Mutating a nanobody against 2-oxoglutarate ferredoxin oxidoreductase subunit delta

The target is the delta subunit of a bacterial 2-oxoglutarate ferredoxin oxidoreductase.

Target sequence: MAKVSILEKYCKSCGLCIDVCPKKLLEIGDKSNQKGYFTVICKDQDKCTGCALCGMVCPDVAIEVYK

Starting nanobody, numbered sequentially along the chain: QVQLVESGGGLVQAGGSLRLSCAASGFTIRGSVAHWYRQAPGKEREWVAAISPSGDRTHYADSVKGRFTISRDNAKNTVYLQMNSLKPEDTAVYYCNVIRILSDYSAEEYWGQGTQVTVSA

Modelled complex:
């Protein structure tokens, strides 16, 4: 089963991952990290296909994708 | 024949401005994510800026926020980096990176050859 993991301390709320997810599973959440950024969350892990586009485009290397 | 070609680099005094261009040929940049990176002599390559496919989202390294602006013109198939208030520590070779997302959601990654920016004190 595919899973996407957000490494919250690295996320800077840029939203590039949201734009590229083919299942539209990512959004900016309502909790901030210690640096004050609202971090990305996955709305439905069960629908993740493991394509890894989100991790590939993230400039802050804040996203891991597991298959 | 697919390539990215950066241009607009050069020698400029501290406090000056340059505008870099990254022109794509052989493929369209529509639907891609674009990045700028830079590499100073003896240092590792450093991420500088990113822009979403539509241009609505931009993101910057802390060292360049407020001074650099990434933009795109999909009709001209070109990505830009406007660099203002340049400092000697901005001296580097600047590289354009485009991640093209295909209809099957695979990705193709392209790099330009780089353009030199030198900022004198």
């Amino acid at each position: 089963m595919a899973k996407v993991s957000i490494l919250e301390k690295y996320c800077k709320s840029c939203g590039l991952c949201i734009d590229v997810c083919p299942k539209k599973l990512l959004e900016i959440g309502d909790k901030s990290n210690q640096k004050g950024y609202f971090t990305v969350i996955c709305k439905d892990q069960d629908k993740c296909t493991g394509c890894a586009l989100c991790g590939m485009v993230c400039p802050d290397v804040a996203i891991e994708v597991y298959k | 024949q697919v390539q990215l070609v950066e241009s607009g680099g050069g020698l400029v005094q501290a406090g000056g401005s340059l505008r870099l261009s990254c022109a794509a040929s052989g493929f369209t940049i529509r639907g891609s994510v674009a990045h700028w990176y830079r590499q100073a002599p003896g240092k590792e390559r450093e991420w500088v800026a990113a822009i979403s496919p539509s241009g609505d989202r931009t993101h910057y390294a802390d060292s360049v926020k407020g001074r650099f602006t990434i933009s795109r013109d999909n009709a001209k198939n070109t990505v830009y980096l406007q660099m203002n208030s340049l400092k000697p520590e901005d001296t580097a070779v600047y590289y354009c990176n485009v991640i093209r997302i295909l209809s099957d959601y695979s990705a193709e990654e392209y790099w330009g050859q780089g353009t030199q920016v030198t900022v004198s004190a």

All structures and changes in binding are computed predictions, and none has been checked by experiment.

Trial 1 makes H35R and Y105L in the starting nanobody, and the pair is predicted to destabilize the complex. In CDR1, H35 hydrogen-bonds to the backbone of target V57 and rests against target P59, while Y105 in CDR3 lies on target P22. The variant cannot be placed reliably, so its contacts are unknown. The starting design remains the baseline.

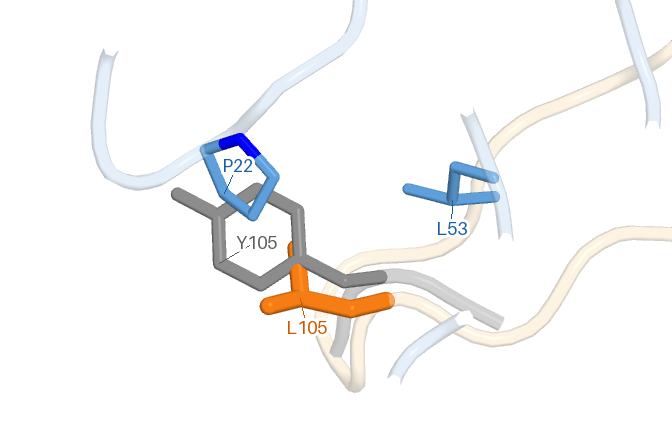
Y105L near target P22 and L53, with the old side chain gray, the new one orange and target residues blue. Each close-up shows one of several predicted models, with close polar atoms joined by dashes; some don't hold up in repeat predictions, and the text doesn't count them.

Trial 2, P53L with I99F, is also predicted to destabilize the complex. Binder P53 in CDR2 only grazes target D19, whereas I99 in CDR3 sits against target M56 and V57. No dependable binding mode emerges. A phenyl ring may crowd that patch, though replacing the proline could also disturb CDR2.

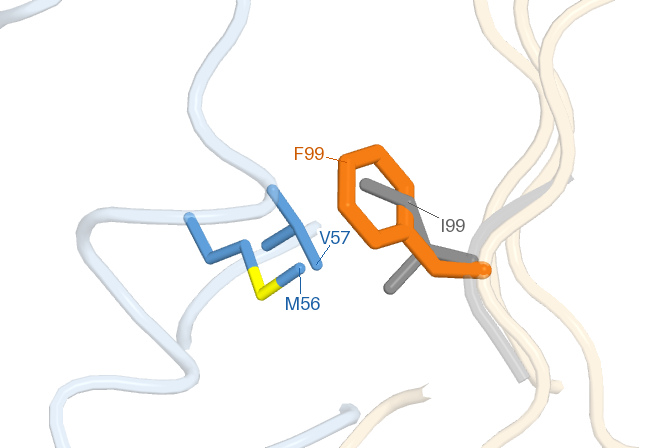
I99F beside target M56 and V57, with the variant overlaid on the earlier design's pose.

Trial 3 makes H35F alone, which is predicted to stabilize the complex. The histidine's hydrogen bond to the target V57 backbone and its contact with target P59 give way to phenylalanine packing against V57. This nonpolar spot seems to favor a hydrophobic ring over a polar one, even at the cost of a hydrogen bond. H35F enters the baseline.

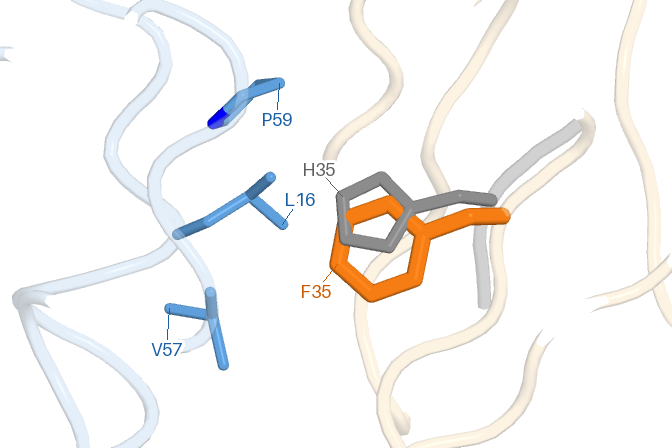
H35F with target L16, V57 and P59.

Trial 4 combines S52I and I101V, with a large predicted destabilization. S52 in CDR2 lightly touches target L16 and D19, and I101 in CDR3 leans on target V20 and L53. The variant has no trustworthy placement. Added bulk at 52, reduced hydrophobic contact at 101, or both could be responsible.

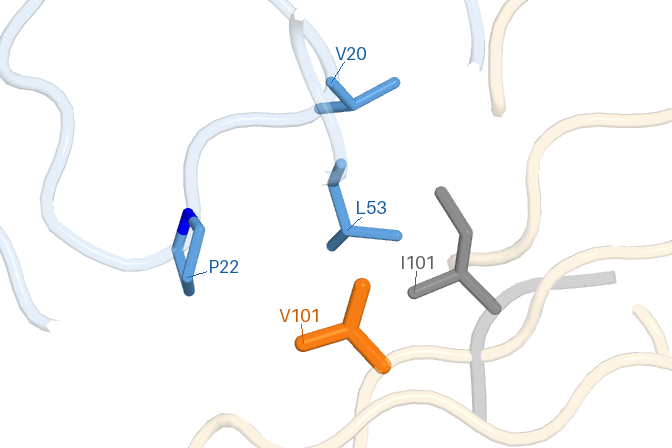
I101V with target V20, P22 and L53.

In trial 5, R57I and Y105E together are predicted to stabilize the complex. R57 in CDR2 forms a salt bridge with target D19 and a hydrogen bond to the backbone of target G15. Isoleucine gives up both bonds, but stays against those residues and adds target L16. Binder E105 rests on target P22, as the tyrosine does. Hydrophobic contact with L16 is a plausible source of the gain, although neither mutation is tested alone. Both join the baseline.

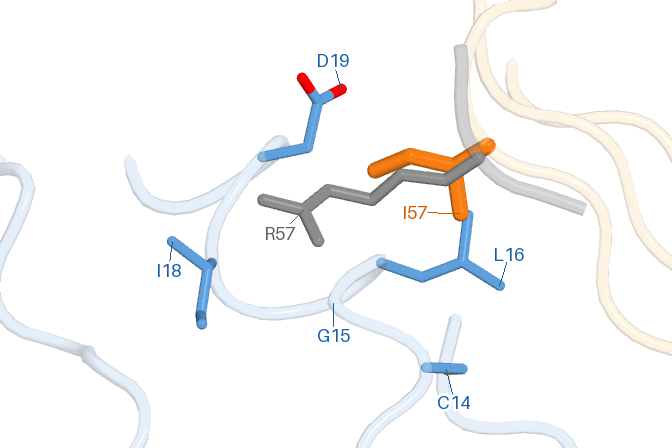
R57I among target C14, G15, L16, I18 and D19.

Trial 6 makes the single mutation S52M, which is predicted to destabilize the complex strongly. The serine just reaches target L16 and D19, and with methionine the nanobody finds no convincing position. There is probably too little room for a large hydrophobic side chain, which would also fit the result with S52I.

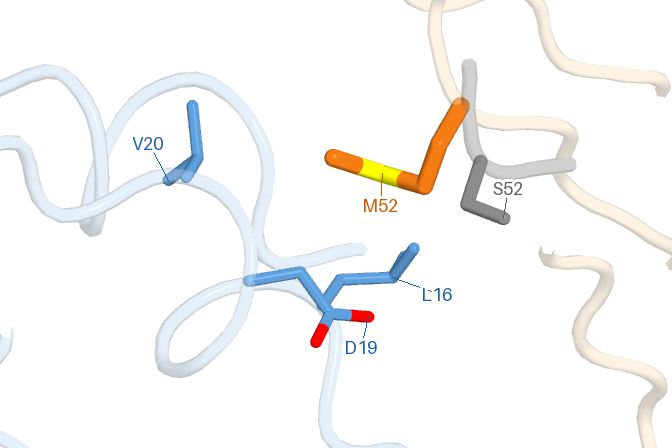
S52M near target L16, D19 and V20.

Trial 7 pairs P53A with I101R, and the complex is predicted to be much less stable. Binder P53 has only a glancing contact with target D19, but I101 lies against the nonpolar target residues V20 and L53. A charged arginine may suit that surface poorly, though the variant's structure is too uncertain to show it.

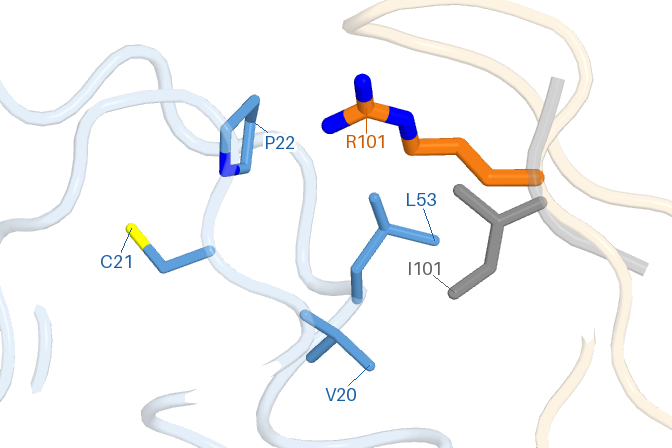
I101R with target V20, C21, P22 and L53.

Trial 8 places I51L and I57P in CDR2, and they are predicted to destabilize the complex. Binder position 51 loses its faint contact with target L16. Proline at 57 keeps target G15 but lets go of L16 and D19. Binder P53 gains target V20, while binder H59 slips off target P59. The result supports the idea that reaching L16 from position 57 is useful, although proline may also reshape the backbone.

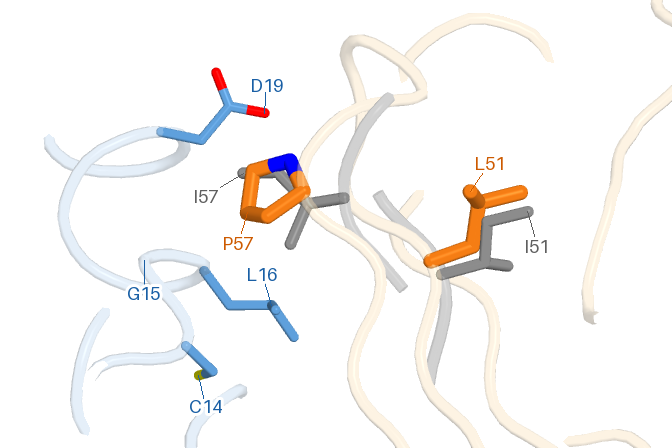
I57P and I51L with target C14, G15, L16 and D19.

Trial 9 tests F35W and S106R, and the prediction is a sharp destabilization. Binder F35 sits on target V57, and S106 in CDR3 skims target L53. The variant yields no credible arrangement. Tryptophan may be too large for the space at 35, but the new charge at 106 could matter too.

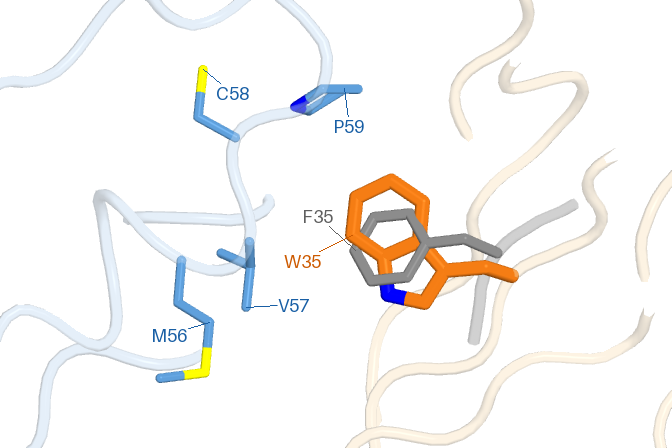
F35W beside target M56, V57, C58 and P59.

In trial 10, I99N and S106D are predicted to destabilize the complex greatly. A polar amide replaces the isoleucine covering target M56 and V57, and a carboxylate replaces the serine near target L53. The new contacts cannot be assigned, but both mutations plausibly put water-loving groups against a hydrophobic helix.

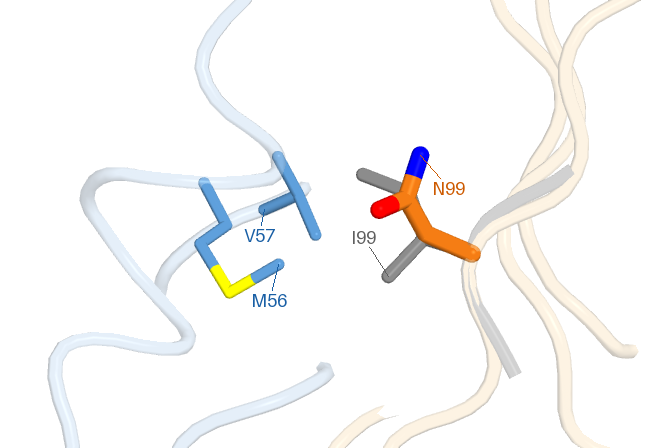
I99N near target M56 and V57, with the variant superimposed on the earlier design's pose.

Trial 11, P53I with I99V, is predicted to leave stability about the same. Binder I53 brushes target V20 as well as D19. The shorter V99 keeps only light contact with target M56 and V57, and binder E105 picks up target C51. Small gains and losses may cancel, and neither mutation is kept.

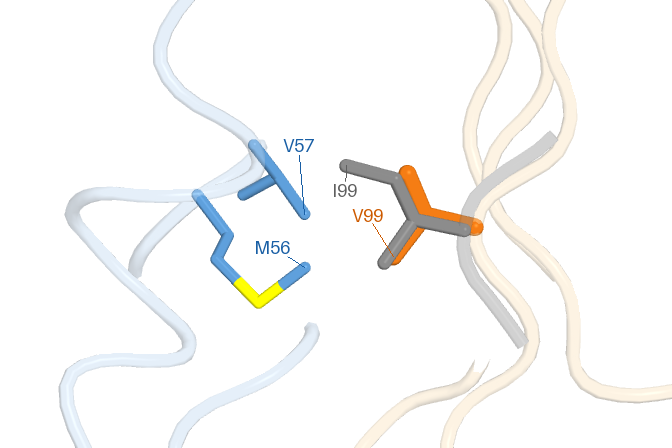
I99V with target M56 and V57.

Trial 12 introduces F35L and A107P, which are predicted to destabilize the complex. Leucine at 35 hardly reaches target V57, where phenylalanine packs well. In CDR3, proline at 107 keeps alanine's contact with target M56 and adds target L53, and binder E105 gains a salt bridge to target K23. Thinner packing at 35 or a constrained CDR3 backbone may outweigh these additions.

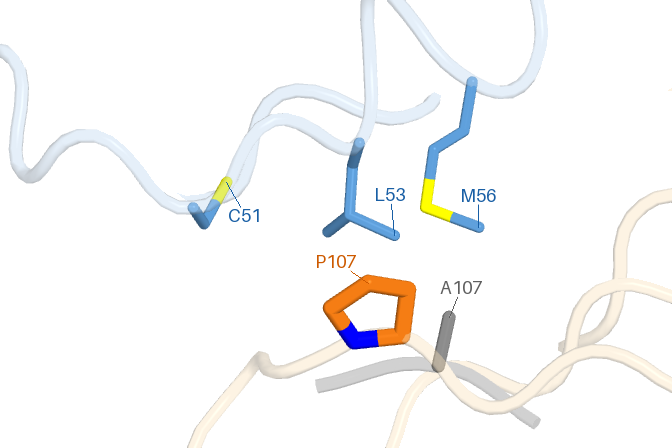
A107P with target C51, L53 and M56.

For trial 13, H59N with E105L, a large destabilization is predicted. H59 in CDR2 hydrogen-bonds to target D60 and nestles against target K12, C14 and P59, while binder E105 lies on target P22. The variant's placement is unresolved. Asparagine can form hydrogen bonds but may not fill the space of the ring, and the leucine's share is unknown.

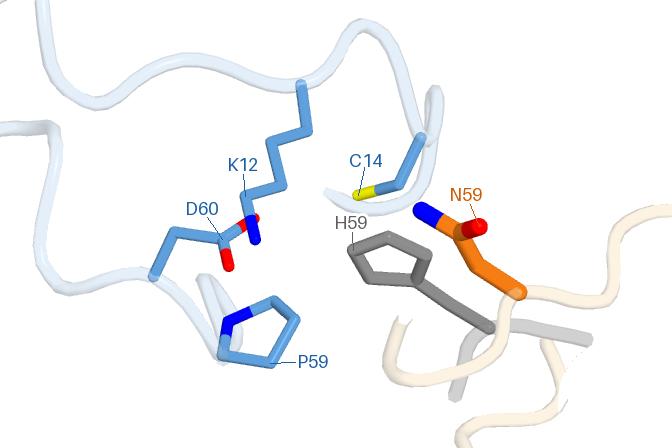
H59N among target K12, C14, P59 and D60.

Trial 14 makes S52N and E109M, and the pair is predicted to stabilize the complex. Where serine merely brushes target L16 and D19, N52 hydrogen-bonds to D19. Position 109 in CDR3 has no lasting target contact before or after. Elsewhere, binder D104 gains target P22, and binder E105 now meets target T49 and C51. Binder I101 leaves target V20 and L53, and binder I57 leaves target G15. An amide suits the acidic D19, but the gain could also come from the CDR3 shift or indirectly from E109M. Both mutations pass into the baseline.

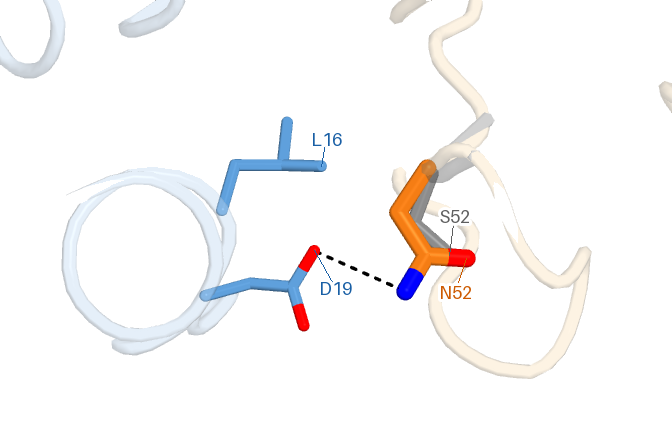
S52N with target L16 and D19.

In trial 15, I51F and D104Y are predicted to destabilize the complex severely. Binder I51 is only marginally in contact with target L16, and D104 in CDR3 rests on target P22. The variant cannot be positioned with confidence. Either aromatic ring might distort its loop, but the contacts do not settle the cause.

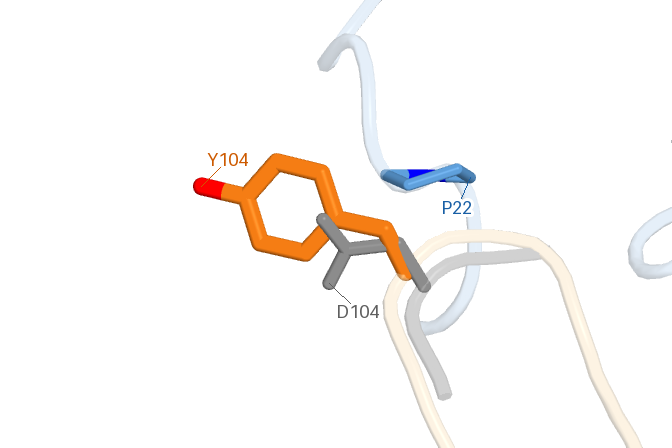
D104Y beside target P22.

Trial 16 combines F35Q and I99V, giving a strong predicted destabilization. Binder F35 and I99 both press on target V57, with I99 also covering target M56, and no reliable structure results from changing them. Since I99V is tolerated alongside P53I in trial 11, suspicion falls more on the polar glutamine, though loosening both contacts at once may compound the loss.

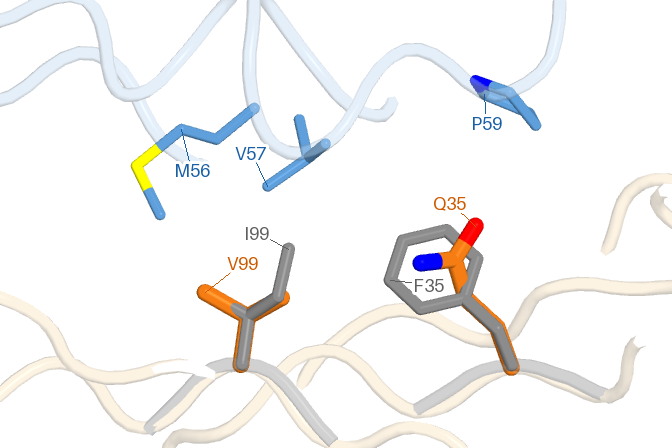
I99V and F35Q near target M56, V57 and P59, with the variant laid over the earlier design's pose.

Trial 17 puts A50P and P53E into CDR2, and the complex is predicted to be far less stable. Proline at 50 turns alanine's light touch on target L16 and P59 into firmer packing, while position 53 loses its slight contact with target D19. Binder F35 gains target P59, framework W47 hydrogen-bonds to that residue's backbone, and binder I57 regains target G15. In CDR3, however, D104 loses target P22, and E105 loses its hydrogen bond and packing with target T49. Those losses, or repulsion between the new glutamate and target D19, may dominate.

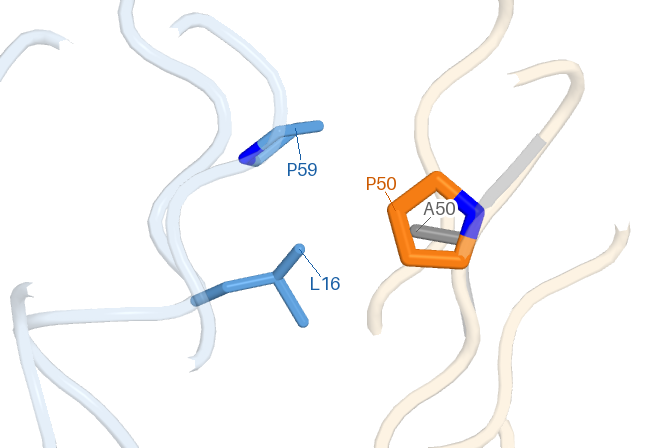
A50P with target L16 and P59.

Trial 18, F35Y with A50F, is predicted to destabilize the complex heavily. Binder F35 lies on target V57, and A50 just meets target L16 and P59. The variant's contacts cannot be read with confidence. A buried hydroxyl at 35 or a ring forced into alanine's space could each be costly.

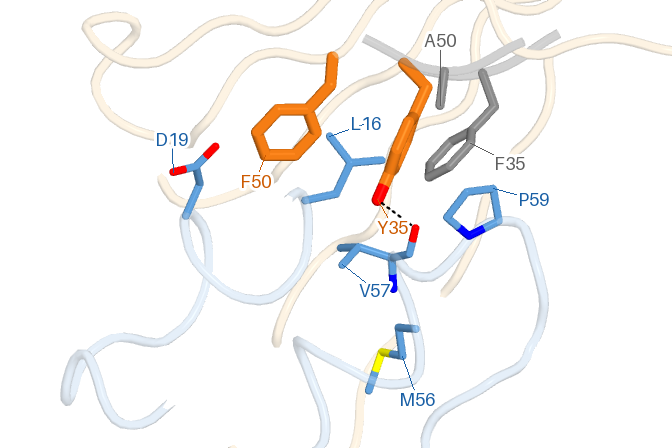
F35Y and A50F with target L16, D19, M56, V57 and P59.

Trial 19 makes H59W and E105S, and a major destabilization is predicted. Binder H59 hydrogen-bonds to target D60 amid target K12, C14 and P59, and binder E105 hydrogen-bonds to target T49 while lying against it and target C51. No clear binding mode remains. Tryptophan may be too bulky for the first site and serine too short for the second. The baseline is unchanged.

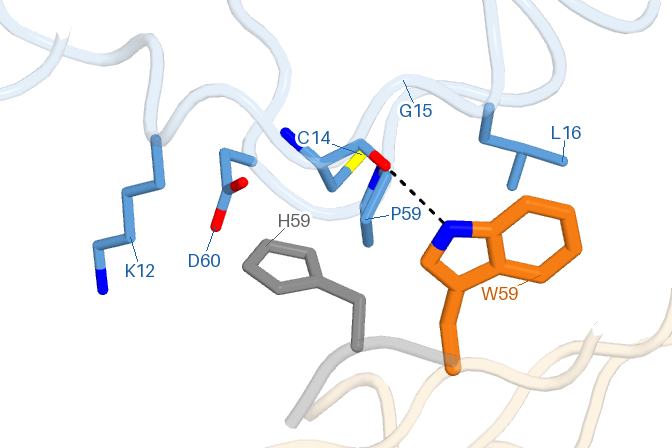
H59W with target K12, C14, G15, L16, P59 and D60.

The best design is the baseline from trial 14, carrying H35F, S52N, R57I, Y105E and E109M. It is predicted to form a far more stable complex than the starting nanobody, and its interface is modelled with moderate confidence.

Final sequence: QVQLVESGGGLVQAGGSLRLSCAASGFTIRGSVAFWYRQAPGKEREWVAAINPSGDITHYADSVKGRFTISRDNAKNTVYLQMNSLKPEDTAVYYCNVIRILSDESAEMYWGQGTQVTVSA

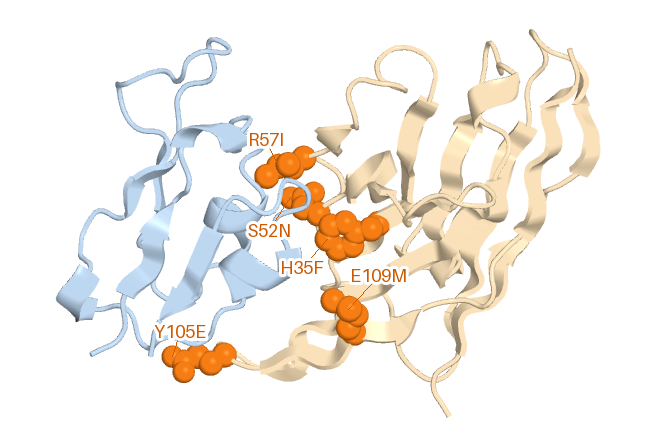
The whole final complex, with the target pale blue, the binder pale orange and side chains that differ from the start as orange spheres.

The predictions favor nonpolar cover for target M56, V57 and P59, supplied by binder V33, F35, W47, I99 and A107. Phenylalanine at 35 is the only gain isolated by a single mutation. Near target L16 and D19, they favor a compact hydrogen-bonding residue such as asparagine at binder position 52 and a branched hydrophobic one such as isoleucine at 57. The favored design also keeps binder H59 bonded to target D60, framework D62 in a salt bridge with target K12, binder D104 on target P22 and binder E105 bonded to target T49.

The predictions argue most directly against a large hydrophobic side chain at binder position 52. With less certainty, because those mutations come in pairs, they disfavor replacing F35 or H59, a polar or aromatic residue at 99, and proline at 57. They also suggest that added contacts are a poor trade when they come at the expense of the packing on target V57 or the hold of CDR3 on target P22 and T49.